The target was a Rieske (2Fe-2S) protein from the Terrabacteria group.

Target sequence: MAGVRHRPASSTLVSVAVEYRVGPLDLIPERGGILAVAGDVEVGVFRLGGELRAYENRCRHQGGPVCTGEILGRYEAVLEPDGTIAGERVVDAEPRLVCPWHGWEYDLATGRCASDRRFSLKRYQVSVREGDVYVHV

Starting minibinder sequence: DNEYKRKVERSEKIMYKLFHIFKILKDRKLVNIYRLYRYLFLKYKAQGNYKKSYESFLEFIKRVKKHLQ

Predicted starting complex, target first:
Amino acid sequence: MAGVRHRPASSTLVSVAVEYRVGPLDLIPERGGILAVAGDVEVGVFRLGGELRAYENRCRHQGGPVCTGEILGRYEAVLEPDGTIAGERVVDAEPRLVCPWHGWEYDLATGRCASDRRFSLKRYQVSVREGDVYVHV
Amino acid sequence: DNEYKRKVERSEKIMYKLFHIFKILKDRKLVNIYRLYRYLFLKYKAQGNYKKSYESFLEFIKRVKKHLQ
Repeated sequence: MAGVRHRPASSTLVSVAVEYRVGPLDLIPERGGILAVAGDVEVGVFRLGGELRAYENRCRHQGGPVCTGEILGRYEAVLEPDGTIAGERVVDAEPRLVCPWHGWEYDLATGRCASDRRFSLKRYQVSVREGDVYVHV
Repeated sequence: DNEYKRKVERSEKIMYKLFHIFKILKDRKLVNIYRLYRYLFLKYKAQGNYKKSYESFLEFIKRVKKHLQ
């Protein structure tokens, strides 16, 4: 077994999370990530601002492998008052995870879909013990 | 509303095919054009503003043609 199982607090009857060891923390670069299998799901684990984020590798559009995508700064149009595009700029401080299938974008920090804030990547709790990373599925 | 919704649906399929082609060509400028207009297209579609979503597609095509000239 690759990881230690962990249950939510005993007062919770909705779901049971299982803990999976996904690898050493040192493998996860800042503004980058790794893929791991946690039970029946594939998870991307990313580092941003020194903190870890874990998302299911499943785009909300059509299930594409979103966690294999590029991590790029937020890209936005600079608009004229009449709504026409005057220019473009990158907001590097707000990185986006860009699905390689159809280019759907998600905030790396939160997993929220950039173009439709009602949707988010499925997010998992992540912890670090003795230099190893664990995902709670 | 139904007229633009149908146009948006057809346009979406075209954008996906072009994205695939742009990645094969490894043309970073075309990919950046796609990224900008795909975001606007999806945002307006999600808001139910199919007219502006479709107009974003038309502008995308115009920008792609200009780049390829």

All structures and binding changes described here were computed by a model, and none was measured.

## Trial 1: Y16K+L42F

Binder Y16, in helix 1, lay against target H61 and H102, while L42, in helix 2, rested on target W104 and S115. Y16K+L42F was predicted to destabilize the complex severely, so the starting design remained the reference, the best design so far. K16 kept only H102 and F42 only W104, which binder R38 now also touched. Either lost contact could have mattered.

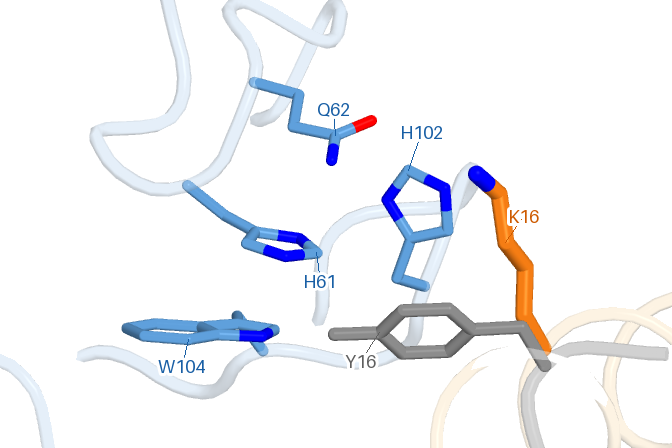
Y16K beside target H61, H102 and W104, with the old side chain gray, the new one orange and target residues blue. Only one of the repeated predictions is pictured each time, with dashes for its possible hydrogen bonds; only those that persist from model to model count as bonds in the text.

## Trial 2: V8A+Y34M

Binder V8, in helix 1, had no consistent target contact. Y34, in helix 2, leaned on target H102 and hydrogen-bonded to its backbone. The pair was predicted to be helpful and became the reference. Neither A8 nor M34 steadily touched the target, and binder R35 lost contact with target Y75, so these changes did not explain the gain.

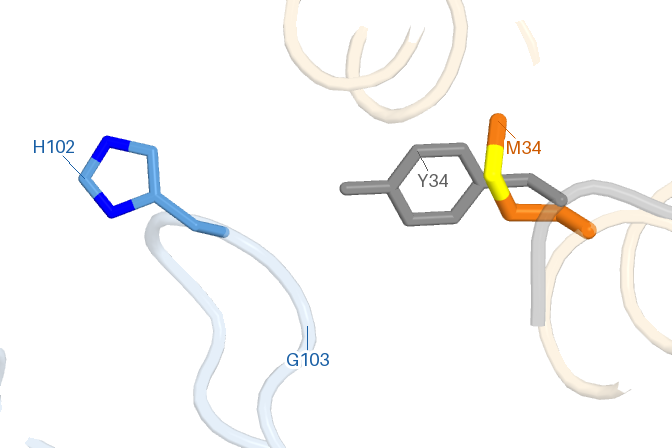
Y34M near target H102 and G103.

## Trial 3: K23R+A46K

In helix 1, binder K23 donated a hydrogen bond to the backbone of target P100. In helix 2, A46 sat against target D116. Replacing both was predicted to be very harmful, and the reference stood.

R23 touched P100 without the hydrogen bond. K46 formed a salt bridge with D116 but came close to the positively charged target R118. The lost bond or the repulsion may have outweighed the gains, which also included binder F19 meeting P100 and binder R28 pairing with target E70.

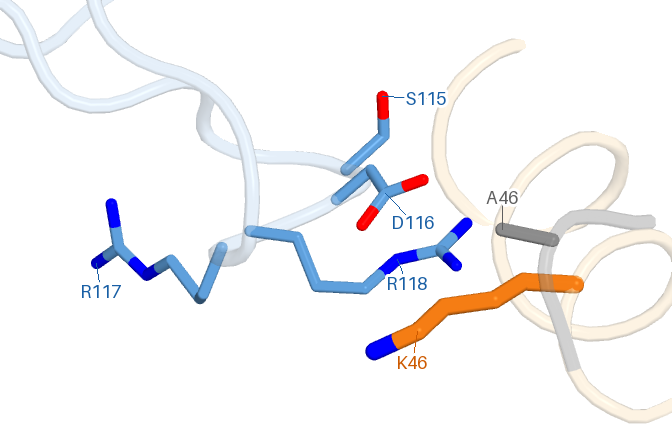
A46K with target S115, D116, R117 and R118.

## Trial 4: Y16K+R35L

Binder Y16 contacted target H61 and H102 and, in this reference, hydrogen-bonded to W104. Binder R35, in helix 2, lay along target L72, hydrogen-bonded to the G73 backbone and formed a salt bridge with E105. The mutations were predicted to destabilize the complex greatly and were dropped. The model could no longer place the binder reliably. Leucine can make neither of arginine's polar interactions, a plausible cause, although Y16K may have contributed.

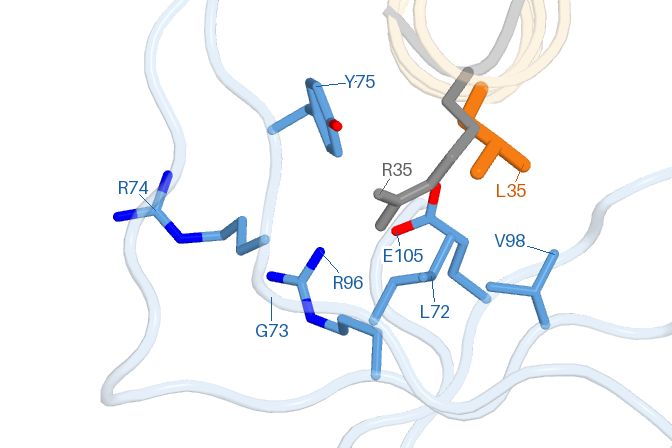
R35L among target L72, G73, Y75 and E105.

## Trial 5: K29Q+K43I

These two lysines in binder helix 2 only grazed the target, K29 at E88 and K43 at S115. Their replacement was predicted to be harmful and was not kept. Q29 had no lasting contact, while I43 settled against S115. Removing two positive charges near acidic target residues may have cost something, but the contacts offered no clear explanation.

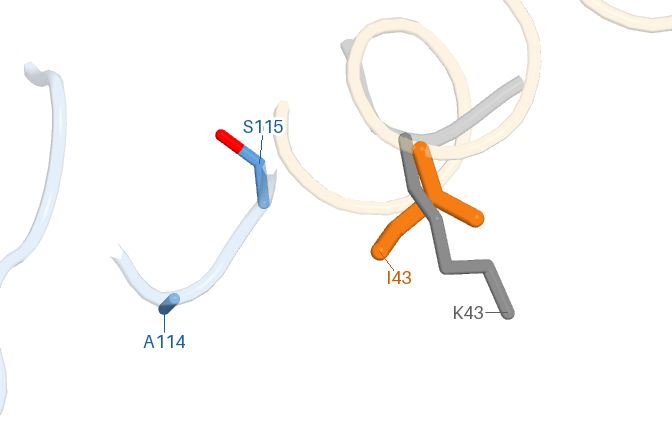
K43I next to target A114 and S115.

## Trial 6: V31M+R35W

Binder V31, in helix 2, had no regular partner on the target. One turn along, R35 engaged target strand residues L72, G73 and E105. This combination was predicted to be highly harmful, leaving the reference unchanged. No dependable binding arrangement emerged from which to read new contacts. Losing arginine's charge and backbone hydrogen bond was a likely reason, though V31M was not tested separately.

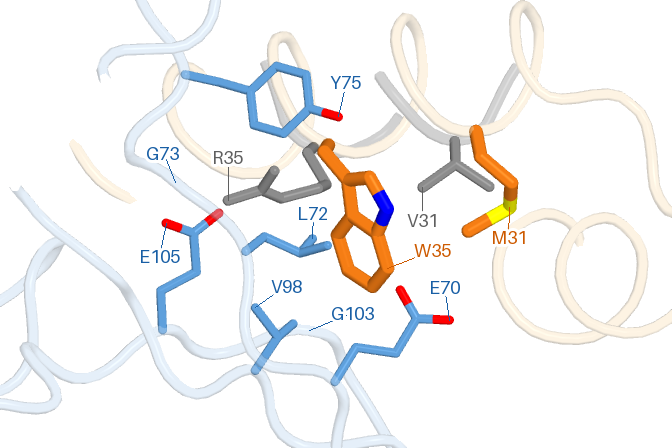
V31M+R35W with target E70, L72, G73, Y75 and E105.

## Trial 7: Y16E+R38F

Binder Y16 touched target H61, H102 and W104. R38, in helix 2, lay against target G103, hydrogen-bonded to its backbone and paired with E105. The two mutations were predicted to be harmless, but brought no clear gain and were not carried forward.

E16 hydrogen-bonded to H61 and still touched H102, F38 met W104, and binder R35 regained target Y75. Apparently neither the ring at 16 nor the salt bridge from 38 was indispensable, perhaps because the new contacts compensated.

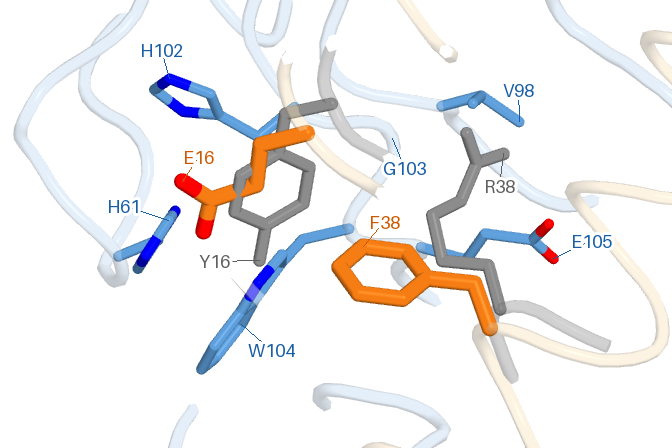
Y16E+R38F around target H61, H102, G103, W104 and E105.

## Trial 8: R38L+K43Q

Binder R38 held its polar links to target G103 and E105, and K43 brushed target S115. R38L+K43Q was predicted to stabilize the complex, and this design became the reference.

L38 kept only a nonpolar contact with G103, and Q43 remained at the edge of S115. Elsewhere, binder R35 gained contact with target Y75, and binder L40 with target L79. A shorter side chain at 38 may have let helix 2 seat better, although neither mutation could be credited alone.

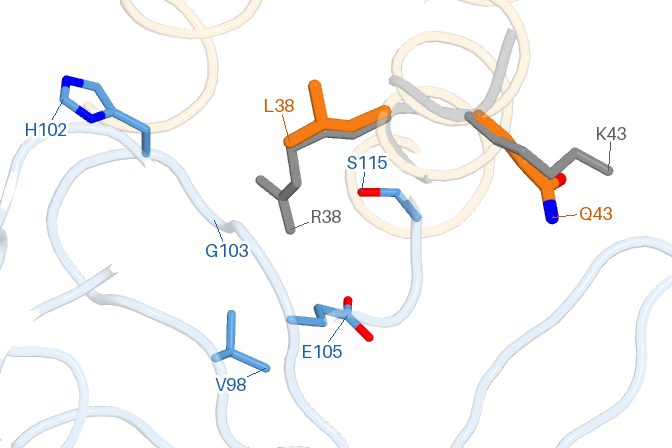
R38L+K43Q with target G103, E105 and S115.

## Trial 9: Y44F+K52L

Binder Y44, in helix 2, made glancing contact with target L79 and G83, as did K52, in helix 3, with target D82 and G83. The changes were predicted to be neutral, and the reference was retained. F44 still skimmed L79, while L52 had no steady partner. The tyrosine hydroxyl and lysine charge probably contributed little at this rim of the interface.

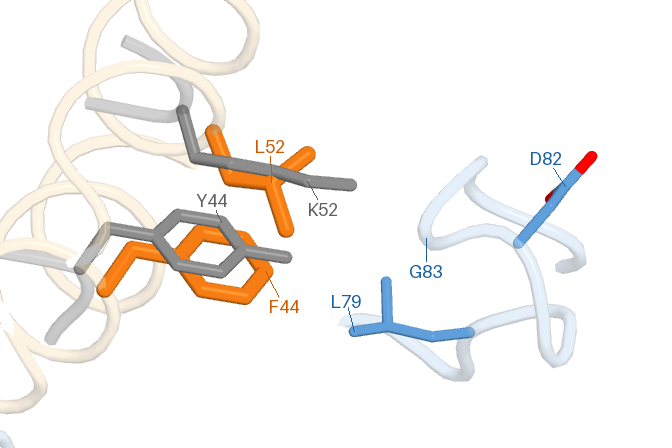
Y44F+K52L near target L79, D82 and G83.

## Trial 10: L38E+Y39F

In binder helix 2, L38 rested on target G103, and Y39 on target loop residues A114 and S115. Predicted to be harmless without being helpful, the pair was not adopted. E38 and F39 preserved those same contacts. This suggested that position 38 did not strictly need a hydrophobic residue and that position 39 could do without its hydroxyl.

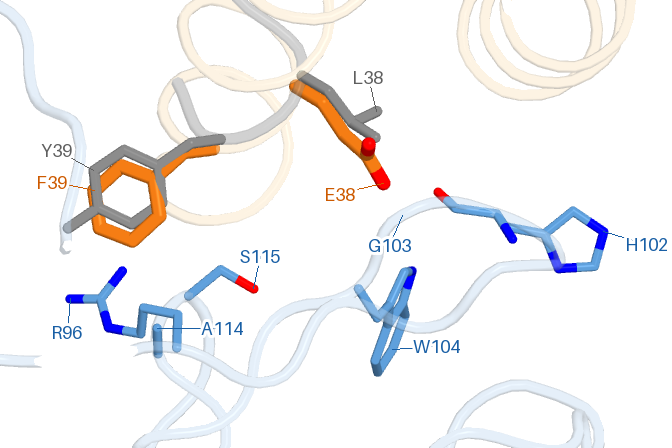
L38E+Y39F beside target G103, A114 and S115.

## Trial 11: R28Y+L42E

Early in helix 2, binder R28 formed a salt bridge with target E70. Farther along, L42 covered target W104 and S115. The mutations were predicted to destabilize the complex strongly and were discarded.

Y28 touched and hydrogen-bonded to E70, while E42 kept only W104. Binder Y16 switched its hydrogen bond from target W104 to H61, and binder R35 and L36 lost target Y75 and E76, respectively. Removing a charge pair, or pressing a carboxylate against tryptophan, may have unsettled the wider interface.

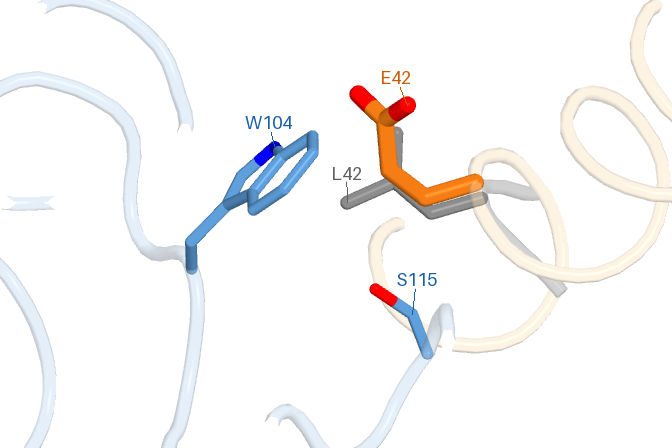
L42E with target W104 and S115.

## Trial 12: F19V+L38N

The ring of binder F19, in helix 1, spanned target W101, H102 and G103, and binder L38 also met G103. This pair was predicted to be very harmful, so the reference stayed.

V19 reached only H102, while N38 hydrogen-bonded to the backbones of H102 and G103. Binder K23 gained packing against target P100, but binder R35 lost target Y75. Valine was probably too small to replace the ring, and the added hydrogen bonds did not rescue the design.

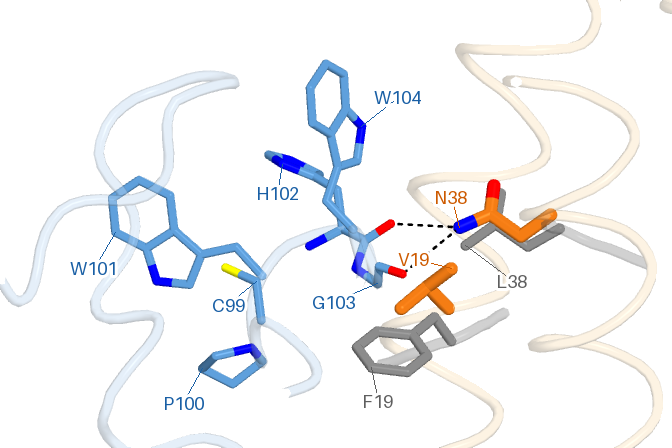
F19V+L38N along target P100, W101, H102 and G103.

## Trial 13: R35F+L38K

Binder R35 lay across target L72 and Y75 while bonding to G73 and E105, and binder L38 touched target G103. Together, the substitutions were predicted to be severely harmful and were set aside. The binder's position on the target became uncertain. Phenylalanine lacks arginine's polar tip, and a positive charge one helical turn away apparently could not stand in for it.

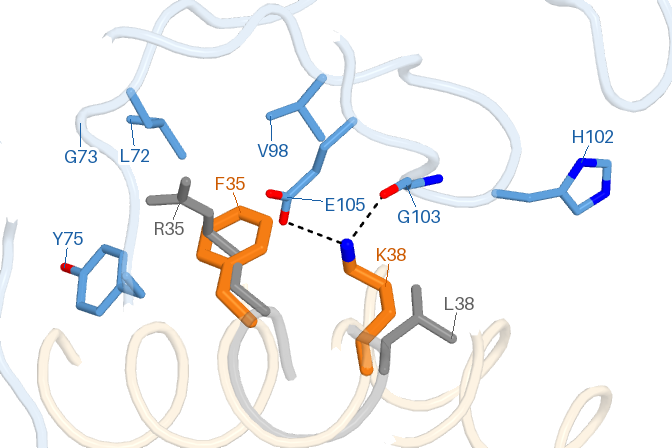
R35F+L38K with target L72, G73, Y75, G103 and E105.

## Trial 14: F19E+L42V

Two hydrophobic binder residues changed here: F19, which covered target W101 through G103, and L42, which lay on target W104 and S115. The complex was predicted to be greatly destabilized, and neither mutation was kept.

E19 touched H102 and hydrogen-bonded to the G103 backbone but lost W101. V42 retained both partners, although binder L40 lost target L79. As with F19V, reduced coverage of the W101 loop was a plausible cause, with the shorter valine at 42 possibly adding to it.

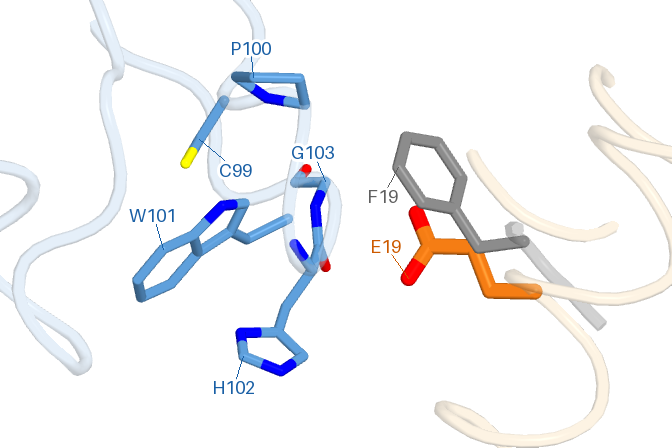
F19E beside target W101, H102 and G103.

## Trial 15: K13R+Y39L

Binder K13, in helix 1, made no sustained target contact, while Y39 sat on target A114 and S115. K13R+Y39L was predicted to be helpful and was carried forward as the reference.

R13 likewise had no steady partner, and L39 kept both of tyrosine's. Binder Q43 now settled onto S115 and hydrogen-bonded to the A114 backbone. The smaller leucine may have let this part of helix 2 approach the loop, though an indirect effect of K13R could not be excluded.

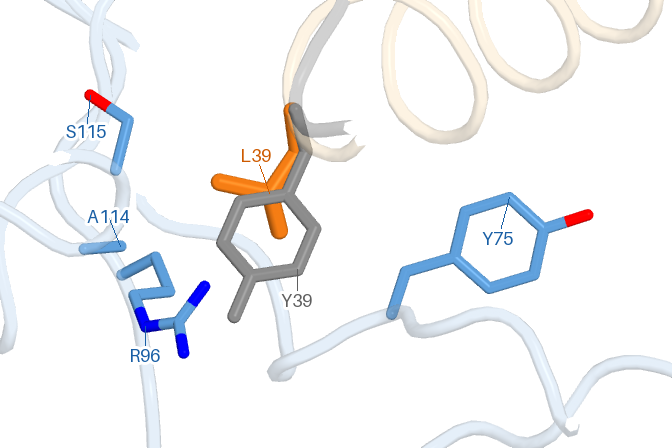
Y39L with target Y75, R96, A114 and S115.

## Trial 16: L36N+A46N

In helix 2, binder L36 nestled among target strand residues Y75, E76, A77 and E88, and A46 adjoined target D116. The two asparagines were predicted to destabilize the complex, and the reference held. N36 traded that broad packing for a hydrogen bond to E88, while N46 still touched D116. The trade at 36 seemed the likelier cost, since an amide must give up water to form such a bond.

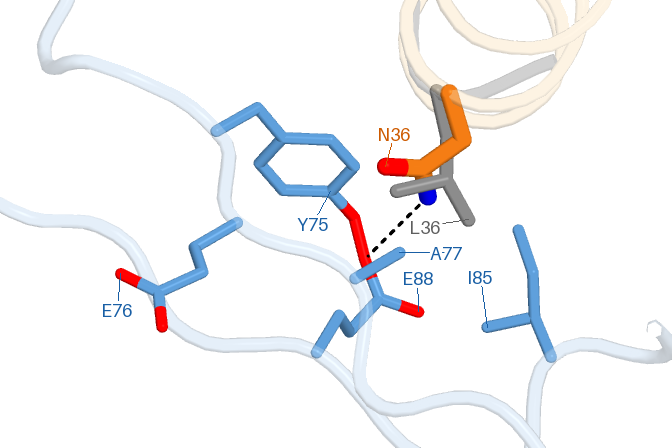
L36N among target Y75, E76, A77 and E88.

## Trial 17: R35W+L38Q

Binder R35 combined packing against target L72 and Y75 with its G73 hydrogen bond and E105 salt bridge. Binder L38 lay on target G103. The mutations were predicted to be strongly harmful and were not retained.

W35 contacted target L72, Y75, V98 and E105 and hydrogen-bonded to E105, while Q38 bonded to the backbones of target H102 and G103. Yet the salt bridge and the G73 bond were gone, suggesting that extra contacts could not replace arginine's particular chemistry.

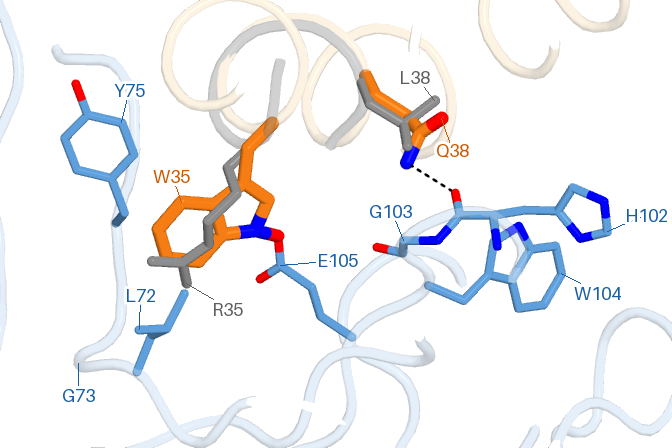
R35W+L38Q with target L72, G73, Y75, H102, G103 and E105.

## The resulting design

The best design came from trial 15 and carried V8A+K13R+Y34M+R38L+Y39L+K43Q. It was predicted to form a far more stable complex than the starting design, with a confidently modelled interface.

Final sequence: DNEYKRKAERSERIMYKLFHIFKILKDRKLVNIMRLYLLLFLQYKAQGNYKKSYESFLEFIKRVKKHLQ

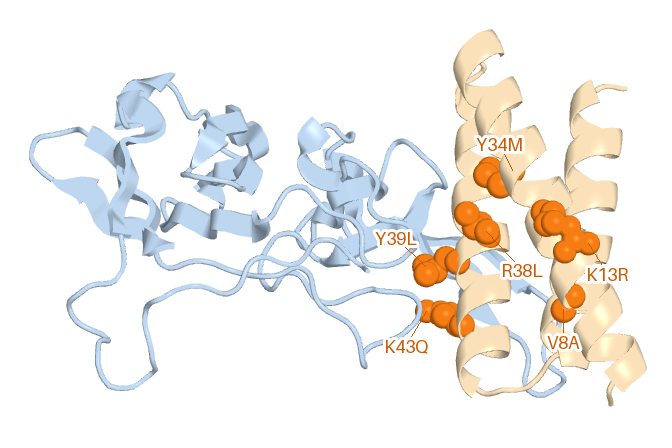
The final complex, with the target pale blue, the binder pale orange and the mutated side chains as orange spheres.

The predictions favored arginine at binder position 35, reaching the target's G73 backbone and E105. They also favored a broad hydrophobic ring at 19 over target W101 to G103, and leucines at 36 and 42 against the target's Y75 strand and W104. Binder K23 and R28 supplied polar links to target P100 and E70 that appeared worth keeping. Because mutations came in pairs, each of these preferences remained an inference.

The room for change lay around that core. Position 34 did not need its tyrosine, and 16 accepted glutamate in one pairing. The best combination had leucine at 38, though phenylalanine and glutamate were tolerated, with leucine at 39 and glutamine at 43 against target A114 and S115.

The predictions disfavored designs with a hydrophobic replacement at 35, a small or acidic residue at 19, lysine at 16 or 46, asparagine at 36, or any tested substitute for leucine at 42. Against this target, they favored preserving the core's packing and charge pairs over exchanging them for new hydrogen bonds.